Reading the interface of a minibinder for RecX

The target is the bacterial regulatory protein RecX, or a domain of it: MAQQTCLDYALHYISRYPKTESELKIKLMQKGYFSNDIEKAMNILKEKKFLSDELFVESYVRSELMNKGKPPIAIIKKLQEKGADKHLIMKIIKQNEEDVNSGVRERIKKEIASYKKRGEEGFDIIQKLMRKGYRLGDIKDVINNK

The starting design is a 71-residue minibinder: MPGFSLDGLSPSERRHMRKAIALARAGDLEAALAEIREGERRPDASPLMHYRAAGLRRLVKEERRERERRR

A model of the two together, with the target as the first chain:
């Protein structure tokens, strides 16, 4: 039975697993497709809006930062590791700035309460939150009742 | 709105998306955006749900901008 074309494989794959352009390219290379076939397939998928780093970054930001309040520095780094452009990441975060800040601050509040319940105080809590990747400004805003 | 694929989504994910699409078609763009957000906030929301939601949200916001331009 003949193997799928690069385009058919790529379309089938991303219809189940949202990926960045970089992640899809790596997957197609691992499957053994030639470079020019990969480029052609990816250009078609982008033109038809099946592949979009903007949609990927937005979905990731809303899930990890807004809804879960995960540490922003770690999430930005993870998106860059996935191949997303830093300017795009920062644009999407700014477009959602109020909801992102609210989600992150709510998570920081829960983390601080948990640390305090375990008997931890002050600077140790701040250091632990910064080690997780929360920004000092966000931590201070929560501590100062912002 | 153009046809929007719901393939691969769970039944609950599809219900949220269908409701959001219906709200948008009825012109209630803010309710459509709220419904998309509710679908994403579910603890069982899949990565595909978040991706489809991002796409739908952009279409709804573009329609909102077009309405503002016409006024």
């Amino acid at each position: 039975m003949a193997q799928q074309t690069c385009l058919d494989y790529a379309l089938h794959y991303i219809s189940r697993y949202p990926k960045t352009e970089s992640e899809l390219k790596i997957k197609l290379m691992q499957k053994g497709y030639f470079s020019n076939d990969i480029e052609k397939a990816m250009n078609i998928l982008k033109e038809k809006k099946f592949l979009s780093d903007e949609l990927f970054v937005e979905s990731y930001v809303r899930s990890e930062l807004m809804n879960k309040g995960k540490p922003p520095i770690a999430i930005i780094k993870k998106l860059q590791e996935k191949g997303a452009d830093k300017h795009l990441i920062m644009k999407i975060i700014k477009q959602n700035e109020e909801d992102v800040n609210s989600g992150v601050r709510e998570r920081i509040k829960k983390e601080i309460a948990s640390y305090k319940k375990r008997g931890e105080e002050g600077f140790d809590i701040i250091q632990k939150l910064m080690r997780k990747g929360y920004r000092l400004g966000d931590i201070k805003d929560v501590i100062n009742n912002k | 709105m153009p046809g929007f694929s719901l393939d691969g989504l769970s039944p609950s994910e599809r219900r949220h998306m269908r409701k959001a699409i219906a709200l948008a078609r009825a012109g209630d763009l803010e309710a459509a955006l709220a419904e998309i957000r509710e679908g994403e906030r579910r603890p069982d929301a899949s990565p595909l749900m978040h991706y489809r939601a991002a796409g739908l949200r952009r279409l709804v916001k573009e329609e909102r901008r077009e309405r503002e331009r016409r006024r």

The site on RecX is mostly helical. It includes a patch formed by Pro18, Phe50, Leu55 and Phe56, the acidic residues Glu54, Glu58 and Asp99, and the basic residues Arg16 and Arg62. The binder faces it mainly with its second and third helices. Every structure and binding effect described here is computed, not measured. All mutations are in the binder, and each variant is compared with the parent sequence, meaning the best design up to that point.

1. Leu48, near the start of the binder's third helix, rests against the target's Pro18. What does L48K do? Predicted affinity stays about level, and the parent sequence is kept. Lys48 gives up the Pro18 contact and forms a hydrogen bond to the backbone of the target's Ser15. The polar interaction may roughly repay the loss of the nonpolar one.

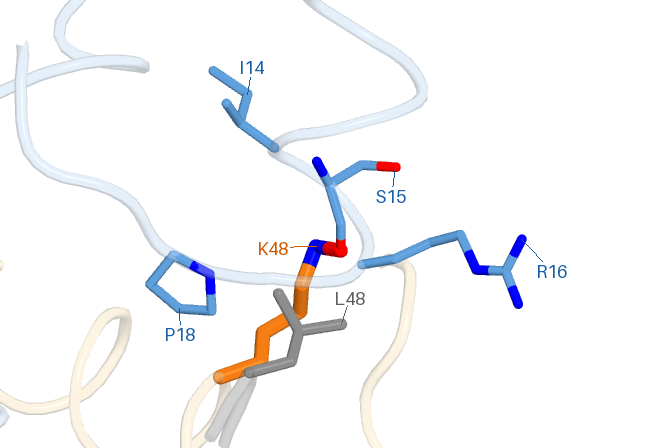
L48K near the target's Ser15 and Pro18, with the old side chain gray, the new one orange and target residues blue. The close-ups each come from a single predicted structure, whose polar contacts are dashed; only those that persist from model to model count as bonds in the text.

2. Arg58, in the third helix, lies against the target's Glu54 and Leu55 and forms a salt bridge with Glu54. How does R58G fare? The calculation disfavors it and finds no reliable placement for the binder. Glycine has no side chain to supply the charge or the packing, and it tends to loosen helices, so either effect could contribute.

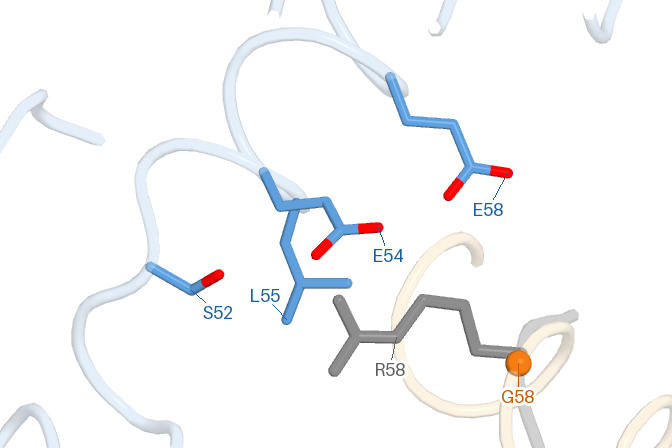
R58G beside the target's Glu54, Leu55 and Glu58.

3. In the same helix, Tyr51 sits against the target's Pro18, Leu55 and Phe56 and hydrogen-bonds to the backbone of Phe50 and Ser52. Arg57 forms a salt bridge with the target's Glu58 and lies along Arg62, despite their like charges. What happens with Y51V and R57L together? Predicted affinity falls sharply, and the modelled complex becomes uncertain. Both new side chains are purely aliphatic, unable to make hydrogen bonds or salt bridges, but this variant alone cannot apportion the loss.

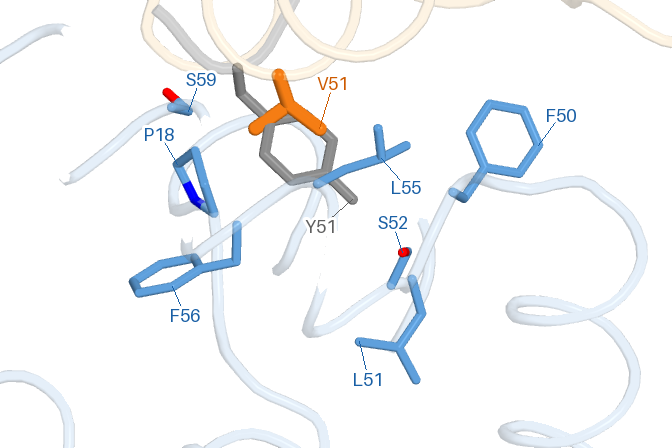
Y51V among the target's Pro18, Phe50, Ser52, Leu55 and Phe56.

4. L48R changes the binder's contact with the target's Pro18, while R57H changes its partner for Glu58 and Arg62. How does the pair compare with the parent sequence? It is disfavored by the calculation, with no dependable binding geometry. Histidine is shorter than arginine and mostly uncharged, so a lost salt bridge is plausible, although Arg48 may share responsibility.

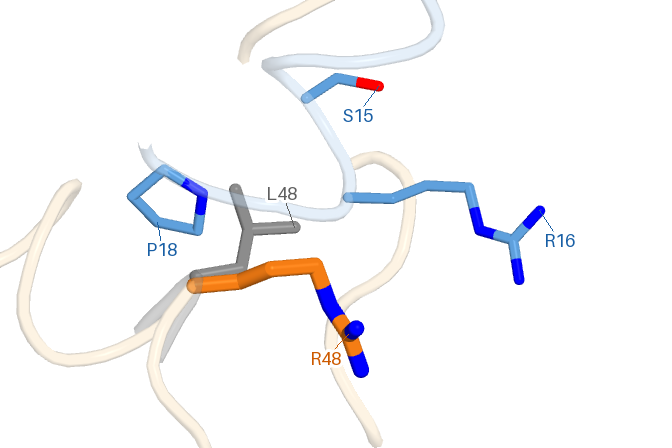
L48R near the target's Ser15, Arg16 and Pro18.

5. Glu40, in the binder's second helix, forms a salt bridge with the target's Arg62. What is the effect of E40Q? There is a large fall in predicted affinity, and the binder's position is left in doubt. Glutamine has nearly the shape of glutamate, which points to the missing negative charge. An acid here may make it easier for the binder's Arg37 and Arg57 to sit close to Arg62.

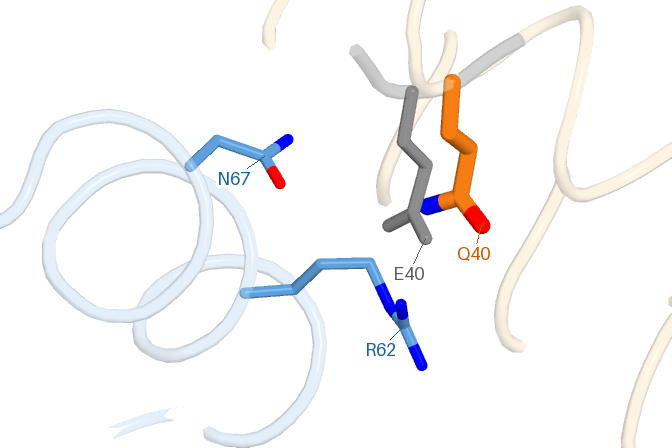
E40Q with the target's Arg62 and Asn67.

6. What if R57K alone replaces the arginine that meets the target's Glu58 and Arg62? The calculation strongly disfavors this variant and cannot settle on a complex. Positive charge alone appears insufficient. Arginine's flat guanidinium group can donate several hydrogen bonds and stack against another arginine, which lysine's compact amino group cannot reproduce.

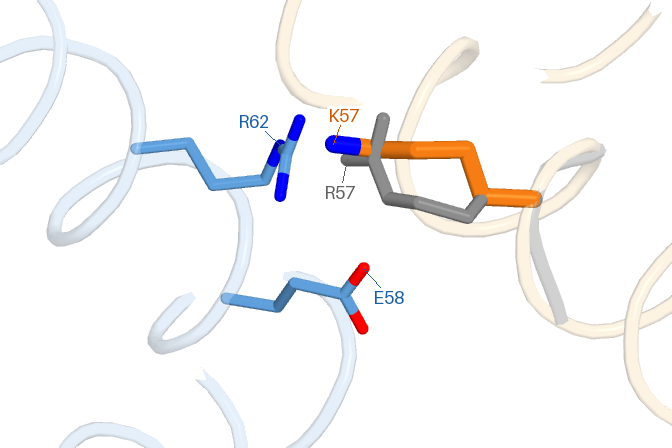
R57K, superimposed on the parent's pose, with the target's Glu58 and Arg62.

7. L48F puts an aromatic ring where leucine meets the target's Pro18, and R57K again changes the side chain facing Glu58 and Arg62. What is the result? Predicted affinity falls steeply, with no trustworthy model of the complex. R57K has a similarly large effect by itself, so little can be said about Phe48 except that it offers no rescue.

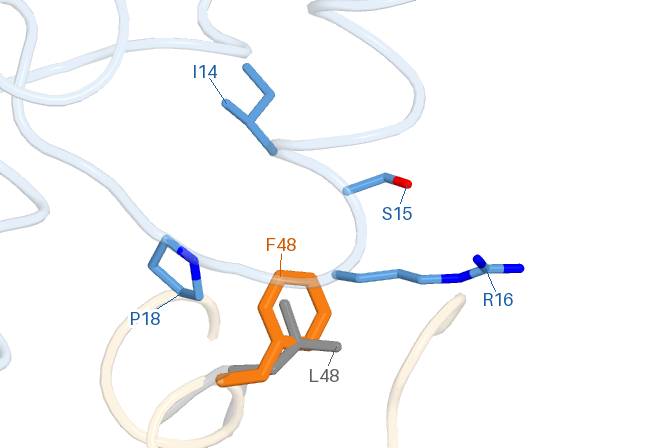
L48F, overlaid on the parent's pose, near the target's Ser15, Arg16 and Pro18.

8. Tyr51 touches the target's Pro18, Leu55 and Phe56 and bonds to the backbone at Phe50 and Ser52. How does Y51V behave on its own? Predicted affinity falls, and the binder's placement is again unreliable. Valine is probably too short to fill the patch, and it has no hydroxyl for the backbone. The fall is smaller than in variant 3, suggesting that R57L adds a cost of its own there.

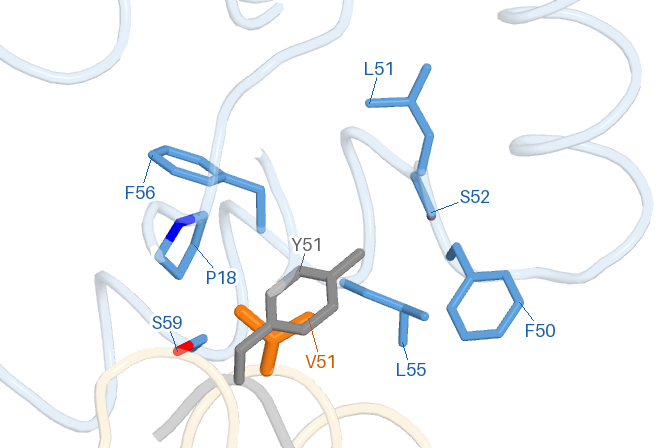
Y51V facing the target's Pro18, Phe50, Leu55 and Phe56.

9. In the second helix, Arg37 forms a salt bridge with the target's Asp99 and sits near Arg62, the partner of the binder's Glu40. What follows from R37N with E40R? The variant is heavily disfavored by the calculation, and no convincing complex emerges. Asn37 has no charge to offer Asp99, and Arg40 would probably repel Arg62. Their separate contributions are unknown, though the result agrees with E40Q.

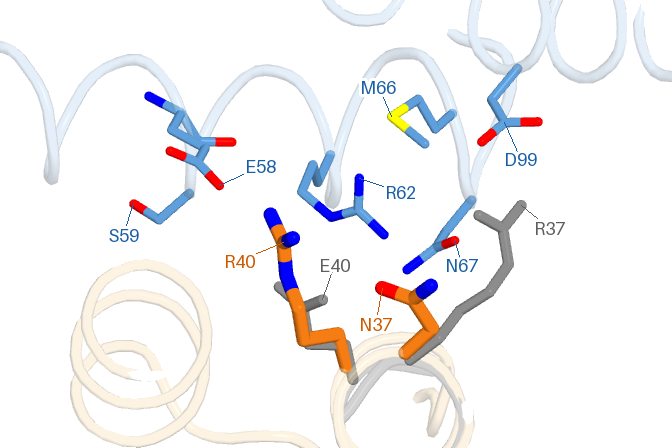
R37N and E40R, laid over the parent's pose, with the target's Arg62, Asn67 and Asp99.

10. E40D shortens the acid that pairs with the target's Arg62 by one carbon. How does the prediction respond? Predicted affinity is essentially unchanged, so the parent sequence stays. Asp40 only grazes Arg62 and Asn67. Elsewhere, Leu48 gains contact with the target's Arg16 and His50 hydrogen-bonds to Ser63, while Ala54 leaves Glu58 and Arg37 moves away from Arg62. Set beside E40Q, this suggests that negative charge in the area matters more than the exact salt bridge.

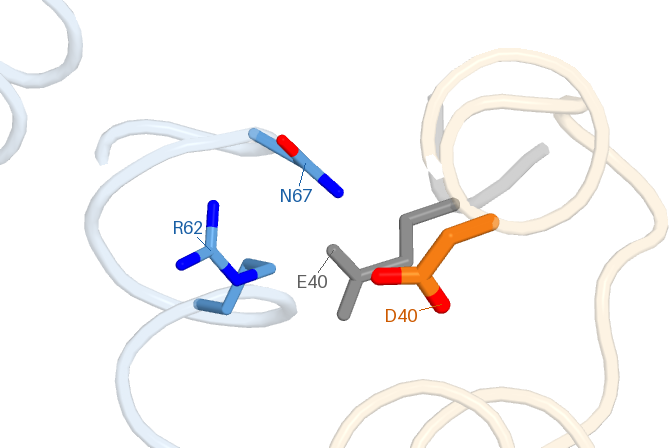
E40D with the target's Arg62 and Asn67.

11. What does L48P do in place of the leucine that rests against the target's Pro18? Predicted affinity rises greatly, and this variant becomes the parent sequence. Pro48 keeps the Pro18 contact. Tyr51 now also lies against the target's Phe50 and hydrogen-bonds to the backbone of Lys49, while Arg37 is no longer close to Arg62. Proline disrupts the middle of a helix but often suits its first turn, where it may steady the backbone and help seat Tyr51.

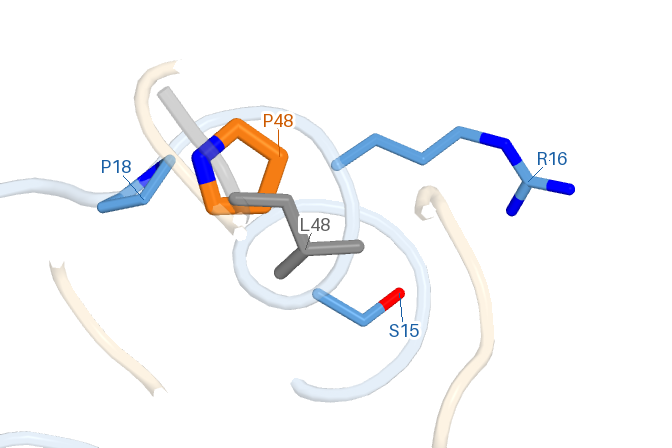
L48P near the target's Ser15, Arg16 and Pro18.

12. In the binder's third helix, Gly55 only brushes the target's Leu55, and Glu63 has no lasting contact with the target. How do G55A and E63A fare together? The calculation favors the pair, and both are carried forward in the new parent sequence. Ala55 now nestles against Leu55, while Ala63 stays clear of the target. Arg37 regains its salt bridge with the target's Asp99 and its closeness to Arg62. The added methyl at position 55 plausibly improves both packing and helix stability, but neither mutation is tested alone.

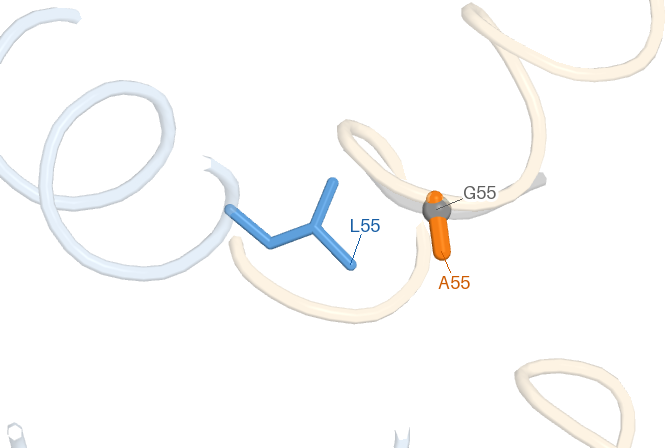
G55A opposite the target's Leu55.

13. Gly3, in a binder loop, makes glancing contact with the target's Phe50. Arg58 lies against Glu54 and Leu55 and now has salt bridges to both Glu54 and Glu58. What do G3D and R58H do? Predicted affinity falls. Asp3 makes no persistent contact, and His58 keeps only a faint one with Leu55. Arg37 loses the target's Asp99 and moves off Arg62, and Ala54 shifts from Glu58 to Ser59. The missing salt bridges are a likely cause, though the mutations are not separated here.

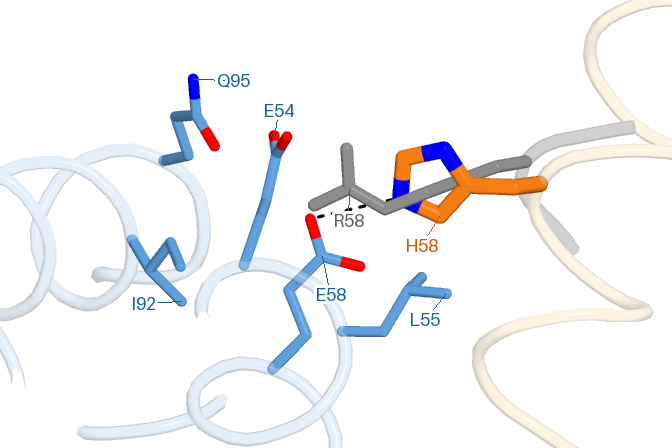
R58H with the target's Glu54, Leu55 and Glu58.

14. Tyr51 now contacts the target's Pro18, Phe50, Leu55 and Phe56 and bonds to the backbone of Lys49, Phe50 and Ser52. The binder's Ala54 lies against Glu58. How are Y51I and A54I received? Predicted affinity falls a long way, and the binding geometry is uncertain. Like valine, Ile51 lacks the ring and hydroxyl, while Ile54 may crowd Glu58. Either change, or both, could be responsible.

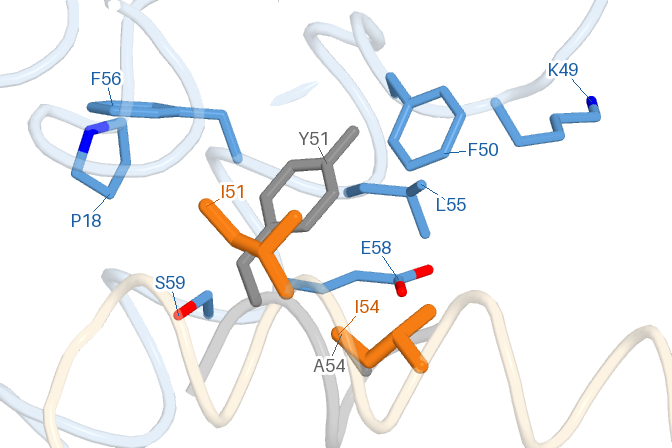
Y51I and A54I with the target's Pro18, Phe50, Leu55, Phe56 and Glu58.

15. Met1, at the binder's N-terminus, has no regular contact with the target, whereas Arg37 pairs with Asp99 and sits near Arg62. What comes of M1Y with R37K? The calculation shows no clear preference, and the parent sequence is retained. Tyr1 also stays off the target. Lys37 keeps the Asp99 salt bridge without approaching Arg62, so a positive charge seems to be enough here, unlike at position 57.

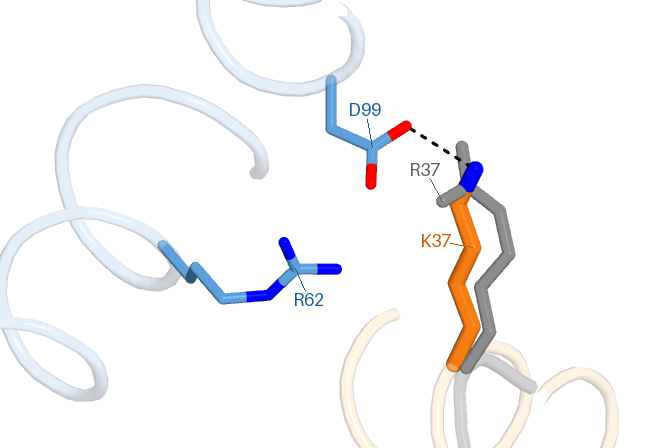
R37K with the target's Arg62 and Asp99.

16. His50, in the third helix, lies against the target's Ser59 and Ser63, while Met1 has no consistent partner. What is the outcome of M1P with H50R? The calculation disfavors the variant. Pro1 stays off the target, and Arg50 touches and hydrogen-bonds to Ser63 but loses Ser59. A compact ring may fit these small serines better than a long, charged chain, although an effect of Pro1 cannot be excluded.

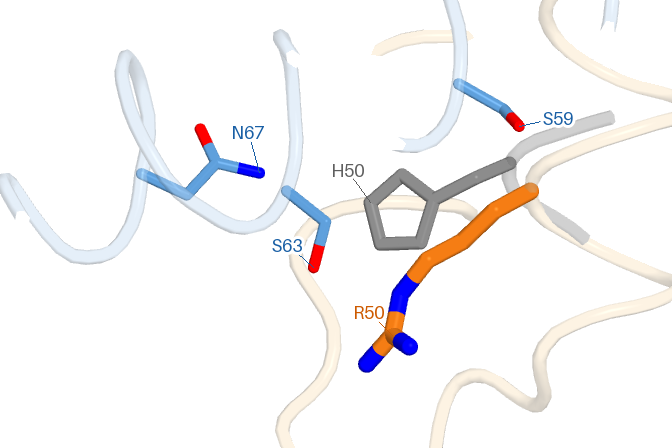
H50R beside the target's Ser59, Ser63 and Asn67.

17. What does R58H do by itself, replacing the arginine that pairs with the target's Glu54 and Glu58 and lies against Leu55? Predicted affinity falls sharply. His58 scarcely reaches Leu55 and forms no salt bridge. Ala55 also loses the target's Leu55, and Arg37 leaves Asp99 and Arg62. Together with R58G, this suggests that the position needs both length and positive charge. The fall is larger than when G3D accompanies it, for reasons the contacts leave unclear.

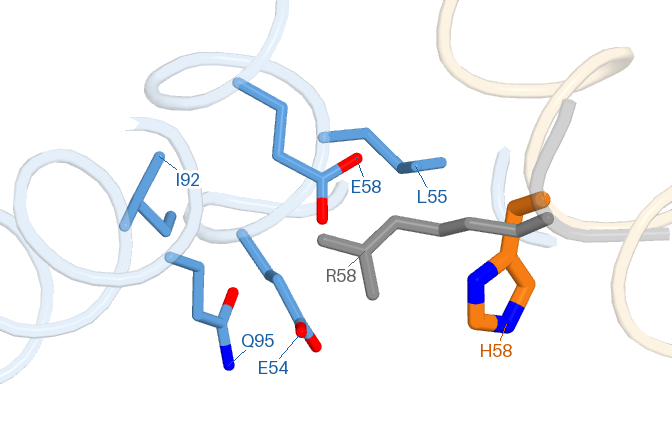
R58H near the target's Glu54, Leu55 and Glu58.

18. Asp7, in a binder loop, forms a salt bridge with the target's Arg16, and Met1 has no fixed contact. How does M1R with D7S compare with the parent sequence? The pair is disfavored by the calculation. Arg1 finds no steady partner, and Ser7 merely skims the target's Ser15. Loss of the Arg16 salt bridge is the simplest explanation, though the added positive charge at position 1 could also matter.

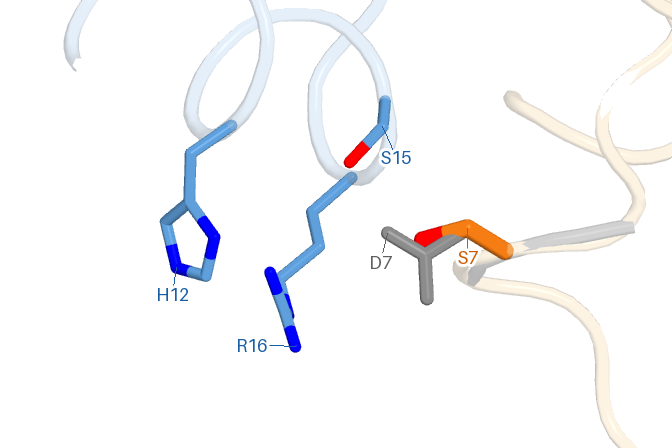
D7S with the target's His12, Ser15 and Arg16.

19. Arg57 pairs with the target's Glu58 and lies along Arg62. What does R57Q do? The fall in predicted affinity is large. Gln57 hydrogen-bonds to Arg62 and removes the meeting of like charges, but it loses the Glu58 salt bridge and the packing against Arg62. Since lysine is also disfavored, the position probably depends on arginine's shape as well as its charge.

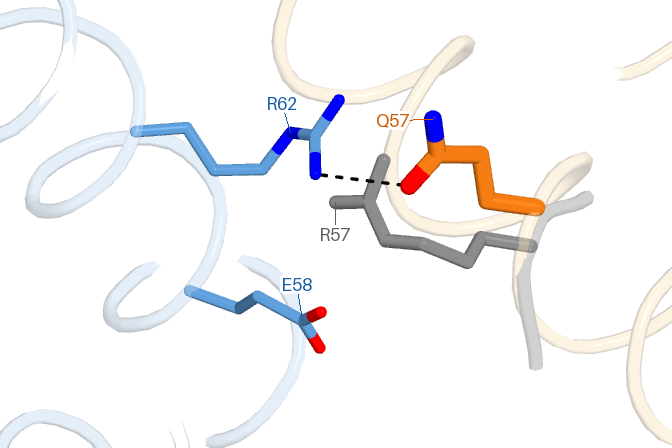
R57Q with the target's Glu58 and Arg62.

The best design overall is variant 12, which carries L48P, G55A and E63A. Its predicted affinity is far above that of the starting design, and its interface is modelled with confidence.

Its sequence is: MPGFSLDGLSPSERRHMRKAIALARAGDLEAALAEIREGERRPDASPPMHYRAAALRRLVKEARRERERRR

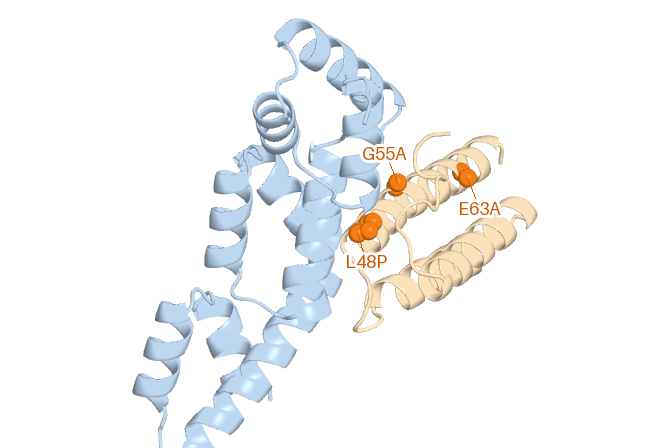
The whole final complex, with the target pale blue, the binder pale orange and the side chains that differ from the start as orange spheres.

For this site on RecX, the predictions favor an interface carried by the binder's third helix. Tyrosine suits position 51, where it covers the target's Pro18, Phe50, Leu55 and Phe56 and bonds to the nearby backbone. Proline at 48, against Pro18, gives the largest predicted gain. Arginine is favored at 57, facing Glu58 and Arg62, and at 58, facing Glu54 and Glu58. Position 40 in the second helix calls for an acid near the target's Arg62, either glutamate or aspartate.

With less certainty, because the evidence comes from paired mutations, the predictions also favor arginine or lysine at 37 for the target's Asp99, aspartate at 7 for Arg16, histidine at 50 for Ser59 and Ser63, and alanine at 55 for Leu55. They argue against swapping Tyr51 for a branched aliphatic residue, removing the negative charge at 40, or replacing Arg57 or Arg58, and at position 57 even lysine is a poor substitute.